How does a binder grip a surface where acidic and basic side chains lie beside aromatic rings and exposed backbone? That is the problem posed by this site on an elongation factor EFTu/EF1A C-terminal domain-containing protein from Allomuricauda. The binder is a nanobody, numbered sequentially along its chain rather than by an antibody scheme. All structures and binding effects here are inferred by computation, not observed.

Target sequence: MSIRIDFIAKVKFRTAKEGGRKSPAVEGYRPDLKFEFSESMFMAHQSWIEKDIVYPGDEIHARVTLASPHLLANKLAIGTGFTLNEGIYIVGYGQIEEIINPDLIKKV

Starting nanobody: QVQLVESGGALVQPGGSLRLSCAASGFTESYILIRWYRQAPGKEREWVAGMLSVFGSSSYEDSVKGRFTISRDDARNTVYLQMNSLKPEDTAVYYCNVESEGSYWGQGTQVTVSS

Predicted structure:
Amino acid sequence: MSIRIDFIAKVKFRTAKEGGRKSPAVEGYRPDLKFEFSESMFMAHQSWIEKDIVYPGDEIHARVTLASPHLLANKLAIGTGFTLNEGIYIVGYGQIEEIINPDLIKKV
Amino acid sequence: QVQLVESGGALVQPGGSLRLSCAASGFTESYILIRWYRQAPGKEREWVAGMLSVFGSSSYEDSVKGRFTISRDDARNTVYLQMNSLKPEDTAVYYCNVESEGSYWGQGTQVTVSS
């Protein structure tokens, strides 16, 4: 079994006081992503490079798998920012550092 | 409540520059999505530039890349769009958009690029 990785991002989770999660997240965490260039939300699965459990306030690198990568074809670039969302709540932030799935790379 | 007021739109000749401002009030968070959109007559509103302020990331629509710069002045609670090397196709009403615990829009400011 292999899990397709679409991109790697630096991710910062908000603290509970800032309005983020009140409990840690584990592998398989699936917040919706909202990118700088779109009002739409995109479901994505995360795993993390440095550890298996992420606490509010942590800054960490995530392996991100998009549920529907075709919806973001040719739209992503290194440095693109996004929010992590649980419903209407912004629980964290991310910035793309490496794009693994070449179909996602924004064409000039 | 977050309120946004754009300003700085004007009539300018091709090759000119303008700086649009979006004055924000009621912000309670440091980490938000900030965007500029534009809408030309008879066209759908299109995304121009975006910024996630916590990382200082920014991204741009291809036609404005290298000419436009989105920025933020935390002390003035204001978002900017610096527009250089303006072209007639940049003519539009420009809107700022801020997302926090909701999506907020300004009223728009008219930019007209004409010789």

Each design is made from, and compared with, the best so far, called the incumbent.

Q: In the model, does F55D with S58K tighten or loosen the complex?

A: It loosens it greatly, leaving no reliable pose. In the incumbent, Phe55 of CDR2 lies against the target's Lys10, Tyr93, Gly94 and Gln95, while Ser58 only grazes the target's Glu36. Swapping a broad ring for a small charged group plausibly forfeits that packing, though the two changes cannot be separated.

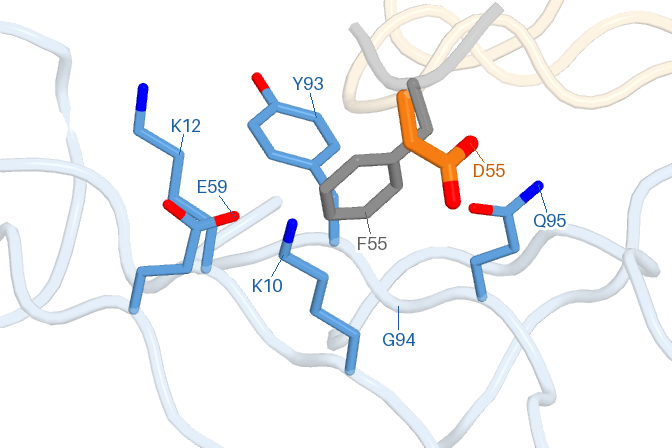
F55D laid onto the earlier pose near the target's Lys10, Tyr93 and Gln95, with the old side chain gray, the new one orange and target residues blue. Only one of the repeated predictions is pictured each time, with dashes for its possible hydrogen bonds; only those that persist from model to model count as bonds in the text.

Q: Would L33I with R35T be expected to alter binding?

A: Yes, predicted binding is weaker, and the pose is uncertain. In CDR1, Leu33 rests on the target's Lys34, Glu36 and Thr83, and Arg35 hydrogen-bonds to the target backbone at Phe35, Glu36 and Ser38. Threonine is probably too short to reproduce those bonds.

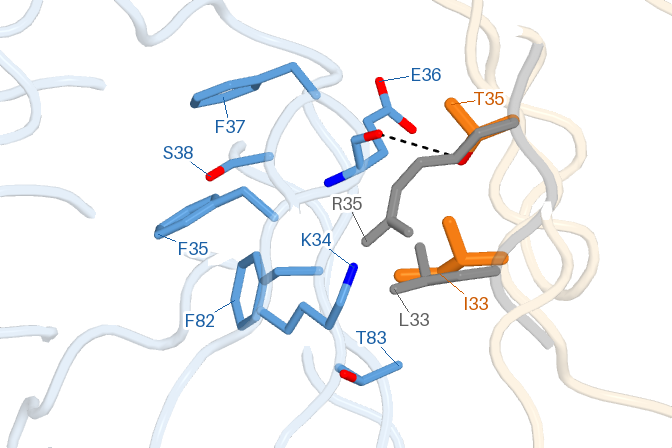
L33I and R35T beside the target's Lys34 to Ser38 and Thr83.

Q: How does predicted binding shift, if at all, with L33Y and R35N?

A: It shifts downward, again without a dependable pose. Tyrosine adds bulk where the binder's Leu33 sat, and asparagine lacks arginine's reach and charge. Both pairs remove Arg35, which suggests that it matters, but both also replace Leu33.

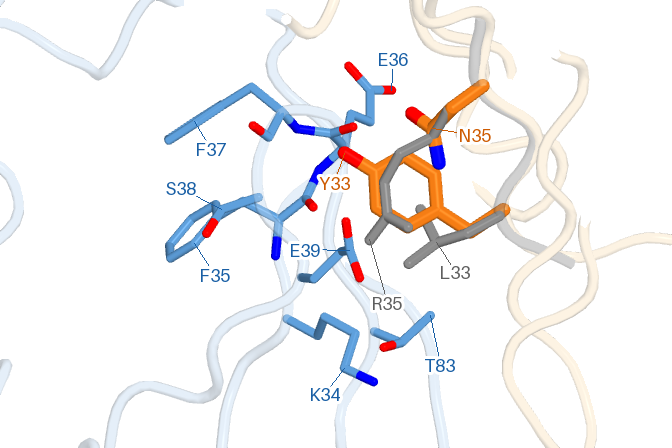
L33Y and R35N laid onto the earlier pose beside the target's Lys34 to Glu39.

Q: Is V54P with S59N neutral for modelled binding?

A: No, it is beneficial, and this design becomes the incumbent. In CDR2, Pro54 meets the target's Tyr93 as valine did, and may stiffen the loop. Asn59 keeps serine's hydrogen bond to the target's Glu36, packs against it too, and bonds to the target's Gly79 backbone. The binder's Ser57 gains a bond to the target's Gln95, while Leu33 and Leu52 give up some contacts. The longer amide looks useful, although proline may share the credit.

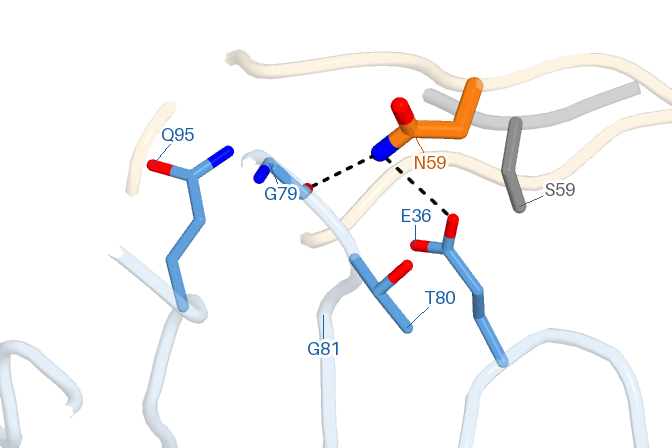
S59N near the target's Glu36, Gly79 and Gln95.

Q: Would N59D count as affinity-maturing in the model?

A: No, it erodes predicted affinity. Aspartate has nearly asparagine's shape but no side-chain hydrogen to donate. The bonds to the target's Glu36 and Gly79 disappear, and a negative charge now sits close to Glu36. A new salt bridge with the target's Lys106 apparently cannot compensate.

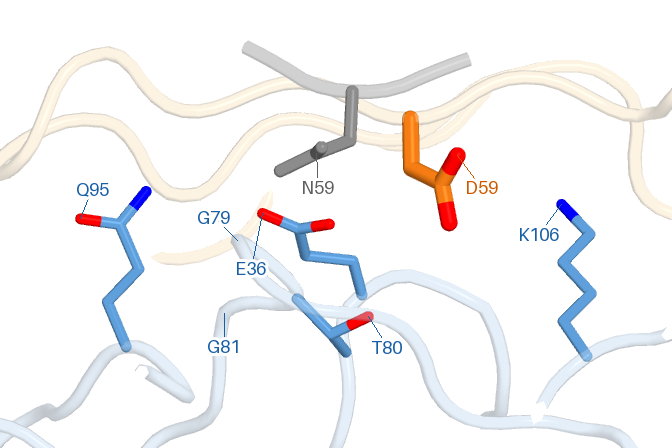
N59D with the target's Glu36, Gly79 and Lys106.

Q: Does L33I with N59D tighten or loosen the computed complex?

A: It loosens it. Ile33 keeps leucine's contacts with the target's Glu36 and Thr83 and adds Lys34. Asp59 again trades its hydrogen bonds for a bridge to the target's Lys106 and a like charge beside Glu36. Since N59D alone is unfavorable, it could account for this result.

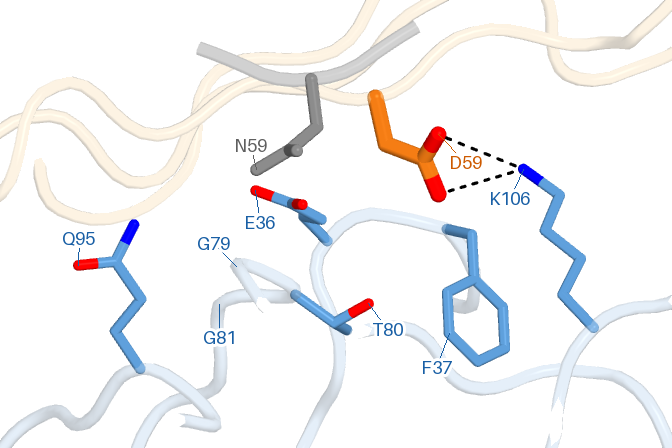
N59D, in the design also carrying L33I, near the target's Glu36 and Lys106.

Q: Would S57R with N59D be predicted to bind any differently from the incumbent?

A: Yes, more weakly. Arg57 gives up serine's bond to the target's Gln95 but forms a salt bridge with Glu36 and a hydrogen bond to the Gly79 backbone. It thus takes over Asn59's former partners, yet Asp59 remains near the target's Glu36, and repulsion probably persists.

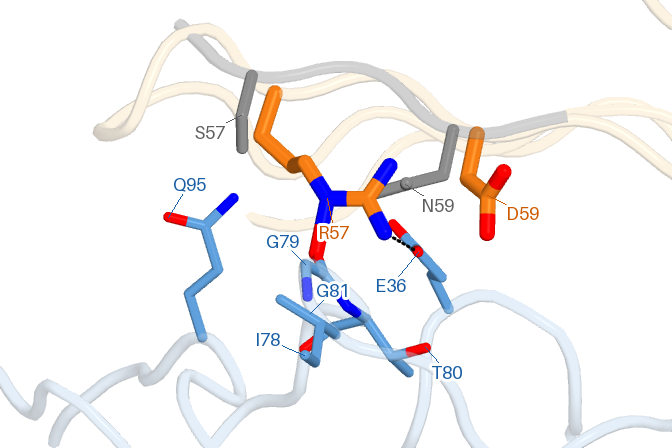
S57R and N59D around the target's Glu36, Gly79 and Gln95.

Q: Which way, if any, does modelled binding move with F55G and S57E?

A: Sharply downward, with no trustworthy pose. Glycine removes the ring covering the target's Lys12, Tyr93, Gly94 and Gln95, and may make CDR2 floppier. Glutamate replaces the serine bonded to the target's Gln95 and brings another acid toward Glu36. Either change could contribute.

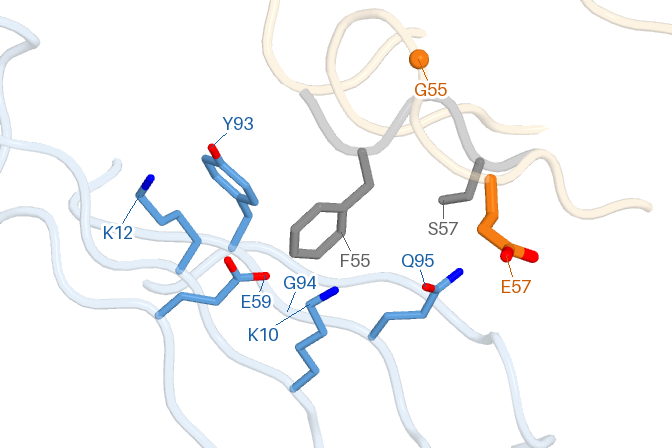
F55G and S57E laid onto the earlier pose near the target's Lys12, Tyr93 and Gln95.

Q: Is E101R a neutral change for predicted binding?

A: No, it is beneficial, and it joins the incumbent. In CDR3, Glu101 forms a salt bridge with the target's Arg14; Arg101 abandons that and lies against the target's Tyr89. Arginine's long chain and flat, charged tip suit an aromatic neighbor, which may be worth more than an exposed ion pair.

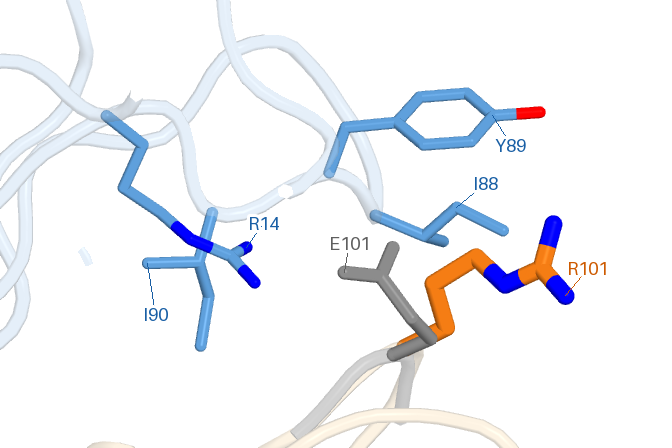
E101R near the target's Arg14, Ile88 and Tyr89.

Q: Would P54V with N59S be expected to mature affinity?

A: No, predicted affinity falls steeply. Both starting residues return, now alongside Arg101. Val54 still touches the target's Tyr93, but Ser59 keeps only the hydrogen bond to Glu36, losing the packing there and the bond to Gly79. The binder's Ser57 and Ile32 also lose contact with the target's Gln95 and Arg14, respectively. This supports Pro54 and Asn59 as a pair.

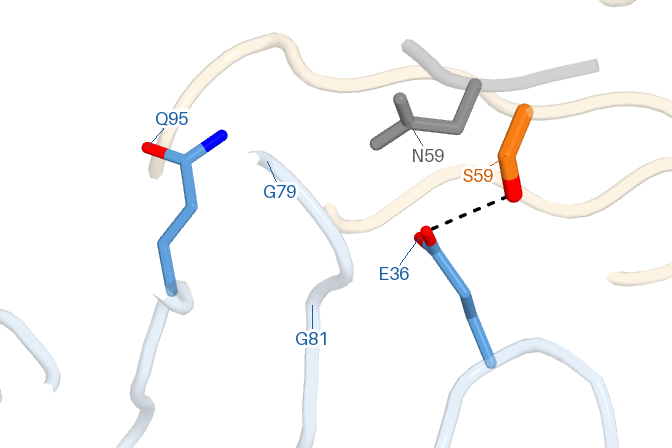
N59S beside the target's Glu36 and Gly79.

Q: In the model, do N59H and R101L tighten or loosen the complex?

A: They loosen it greatly, and no convincing pose emerges. Histidine may fit poorly where the binder's Asn59 links the target's Glu36 and Gly79, and leucine offers the target's Tyr89 no positive charge. Without a pose, both explanations are tentative.

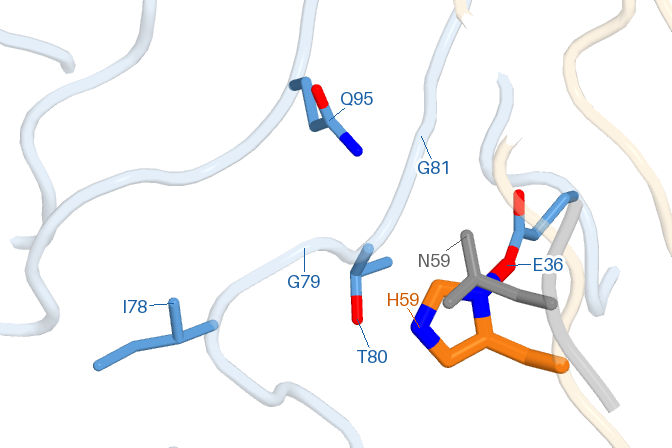
N59H near the target's Glu36 and Gly79.

Q: Would Y31I with L52I make any difference to predicted binding?

A: Yes, it becomes much stronger, and both changes enter the incumbent. Position 31 in CDR1 has no persistent target contact with either residue. In CDR2, Leu52 touches only the target's Tyr93, whereas Ile52 also reaches Glu36, Gly81 and Phe82. The binder's Arg35 also no longer sits close to the like-charged target Lys34. A better fit for isoleucine's branching at 52 is plausible, but Ile31 could help indirectly.

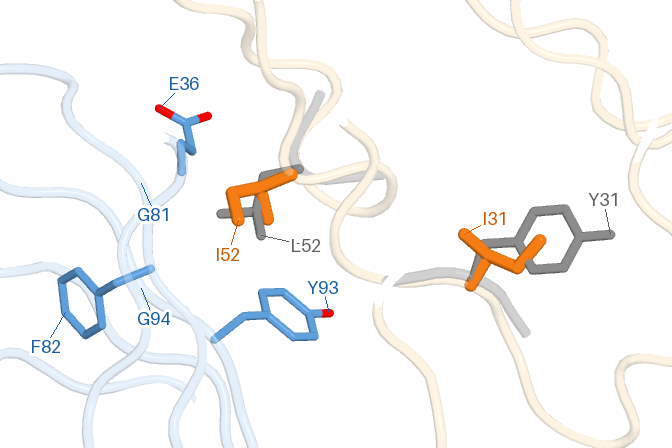
L52I and Y31I, with the target's Glu36, Gly81, Phe82 and Tyr93.

Q: How does computed binding respond to F55V with S57F?

A: It drops sharply. Phe55 spans the target's Lys10, Lys12, Tyr93, Gly94 and Gln95, but valine merely brushes Tyr93. Phe57 settles against the target's Gln95, which serine only skimmed, yet a ring there seems no substitute. The salt bridge from the binder's Glu29 to the target's Arg14 also goes.

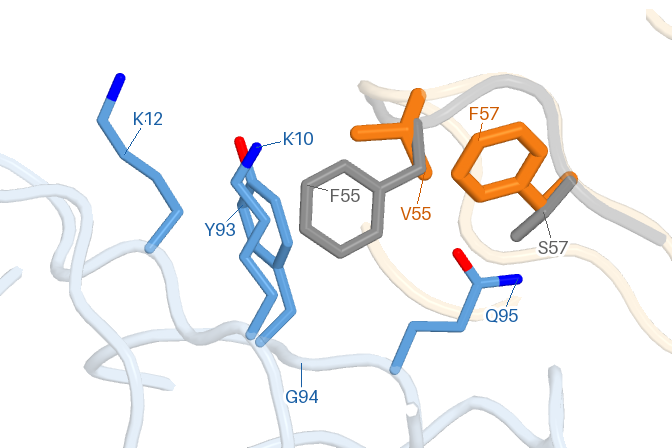
F55V and S57F near the target's Lys10, Lys12, Tyr93 and Gln95.

Q: Is L33I with F55Y neutral as far as predicted binding goes?

A: No, it is strongly detrimental. Tyr55 keeps most of phenylalanine's packing and bonds to the target's Lys12 backbone, but loses Lys10. Ile33 exchanges the target's Glu36 for Lys34, and the binder's Glu29 and Ile32 both part from the target's Arg14. The binder may be slightly displaced, but the contacts do not fully explain so large a loss or show which change causes it.

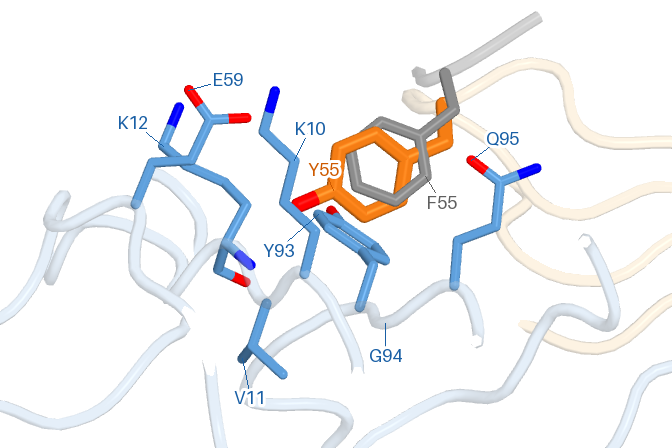
F55Y near the target's Lys10, Lys12 and Tyr93.

Q: Would N59S with R101V be considered affinity-maturing in the model?

A: No, it greatly erodes predicted affinity. Ser59 again bonds to the target's Glu36 but misses Gly79. In the incumbent, Arg101 packs against the target's Ile88 and Tyr89 and hydrogen-bonds to Tyr89; valine retains only the packing. New bonds from the binder's Ile52 backbone and Ser57 to the target's Glu36 seem insufficient to offset these losses.

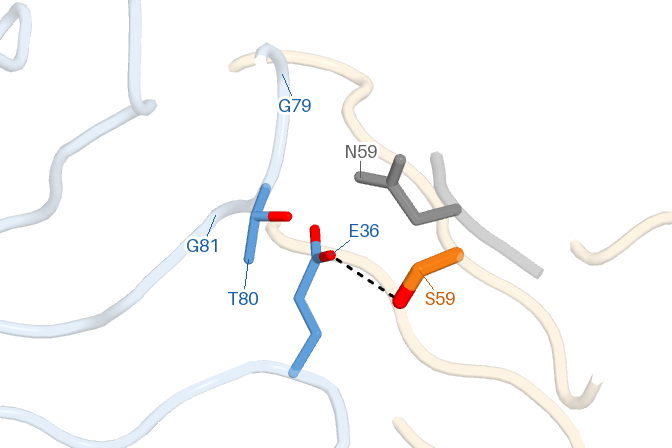
N59S, in the design also carrying R101V, beside the target's Glu36 and Gly79.

Q: Does F55S tighten or loosen the modelled complex?

A: It loosens it. Serine holds none of phenylalanine's contacts with the target's Lys10, Lys12 and Tyr93 to Gln95. The binder's Glu29 also loses the target's Arg14, and Ile52 loses Glu36. Made alone, this change suggests that the ring both covers its own patch and steadies other contacts.

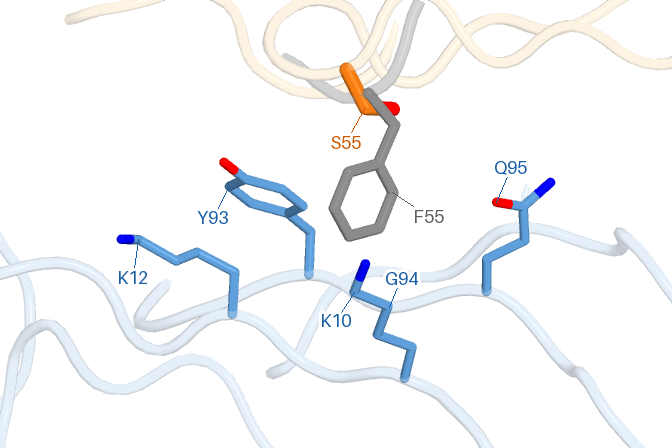
F55S near the target's Lys10, Lys12, Tyr93, Gly94 and Gln95.

The best design overall carries Y31I, L52I, V54P, S59N and E101R. It is predicted to bind far better than the starting nanobody, with a confidently modelled interface.

Final sequence: QVQLVESGGALVQPGGSLRLSCAASGFTESIILIRWYRQAPGKEREWVAGMISPFGSSNYEDSVKGRFTISRDDARNTVYLQMNSLKPEDTAVYYCNVESRGSYWGQGTQVTVSS

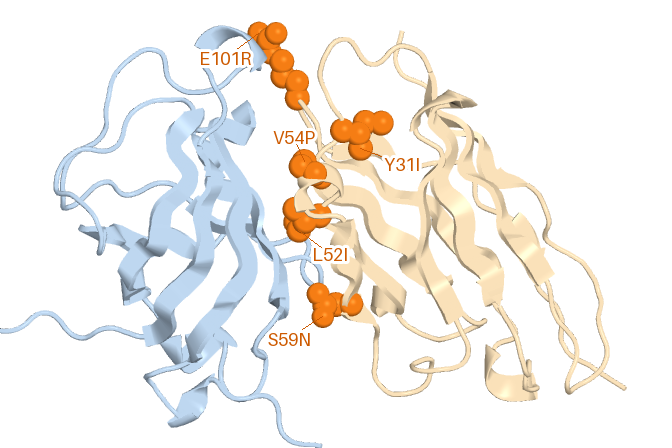
The whole final complex, with the target pale blue, the binder pale orange and side chains differing from the start as orange spheres.

The predictions favor nonpolar cover around the target's Tyr93, supplied by the binder's Ile32, Ile52, Pro54 and Phe55. Every design replacing Phe55 fares worse, even the one using tyrosine. Around the target's Glu36, they favor hydrogen-bond donors with enough reach: Asn59 linking it to the Gly79 backbone, and Arg35, retained together with Leu33, gripping the nearby backbone. Beside the target's Tyr89, they prefer arginine at binder position 101.

Salt bridges complete the modelled interface, from the binder's Glu29, Arg45, Asp62 and Glu99 to the target's Arg14, Glu39, Lys106 and Lys34, respectively, though none is changed directly. The predictions argue against an acid at binder position 59, a small side chain at 55, and assuming that an extra salt bridge or hydrogen bond repays what it displaces.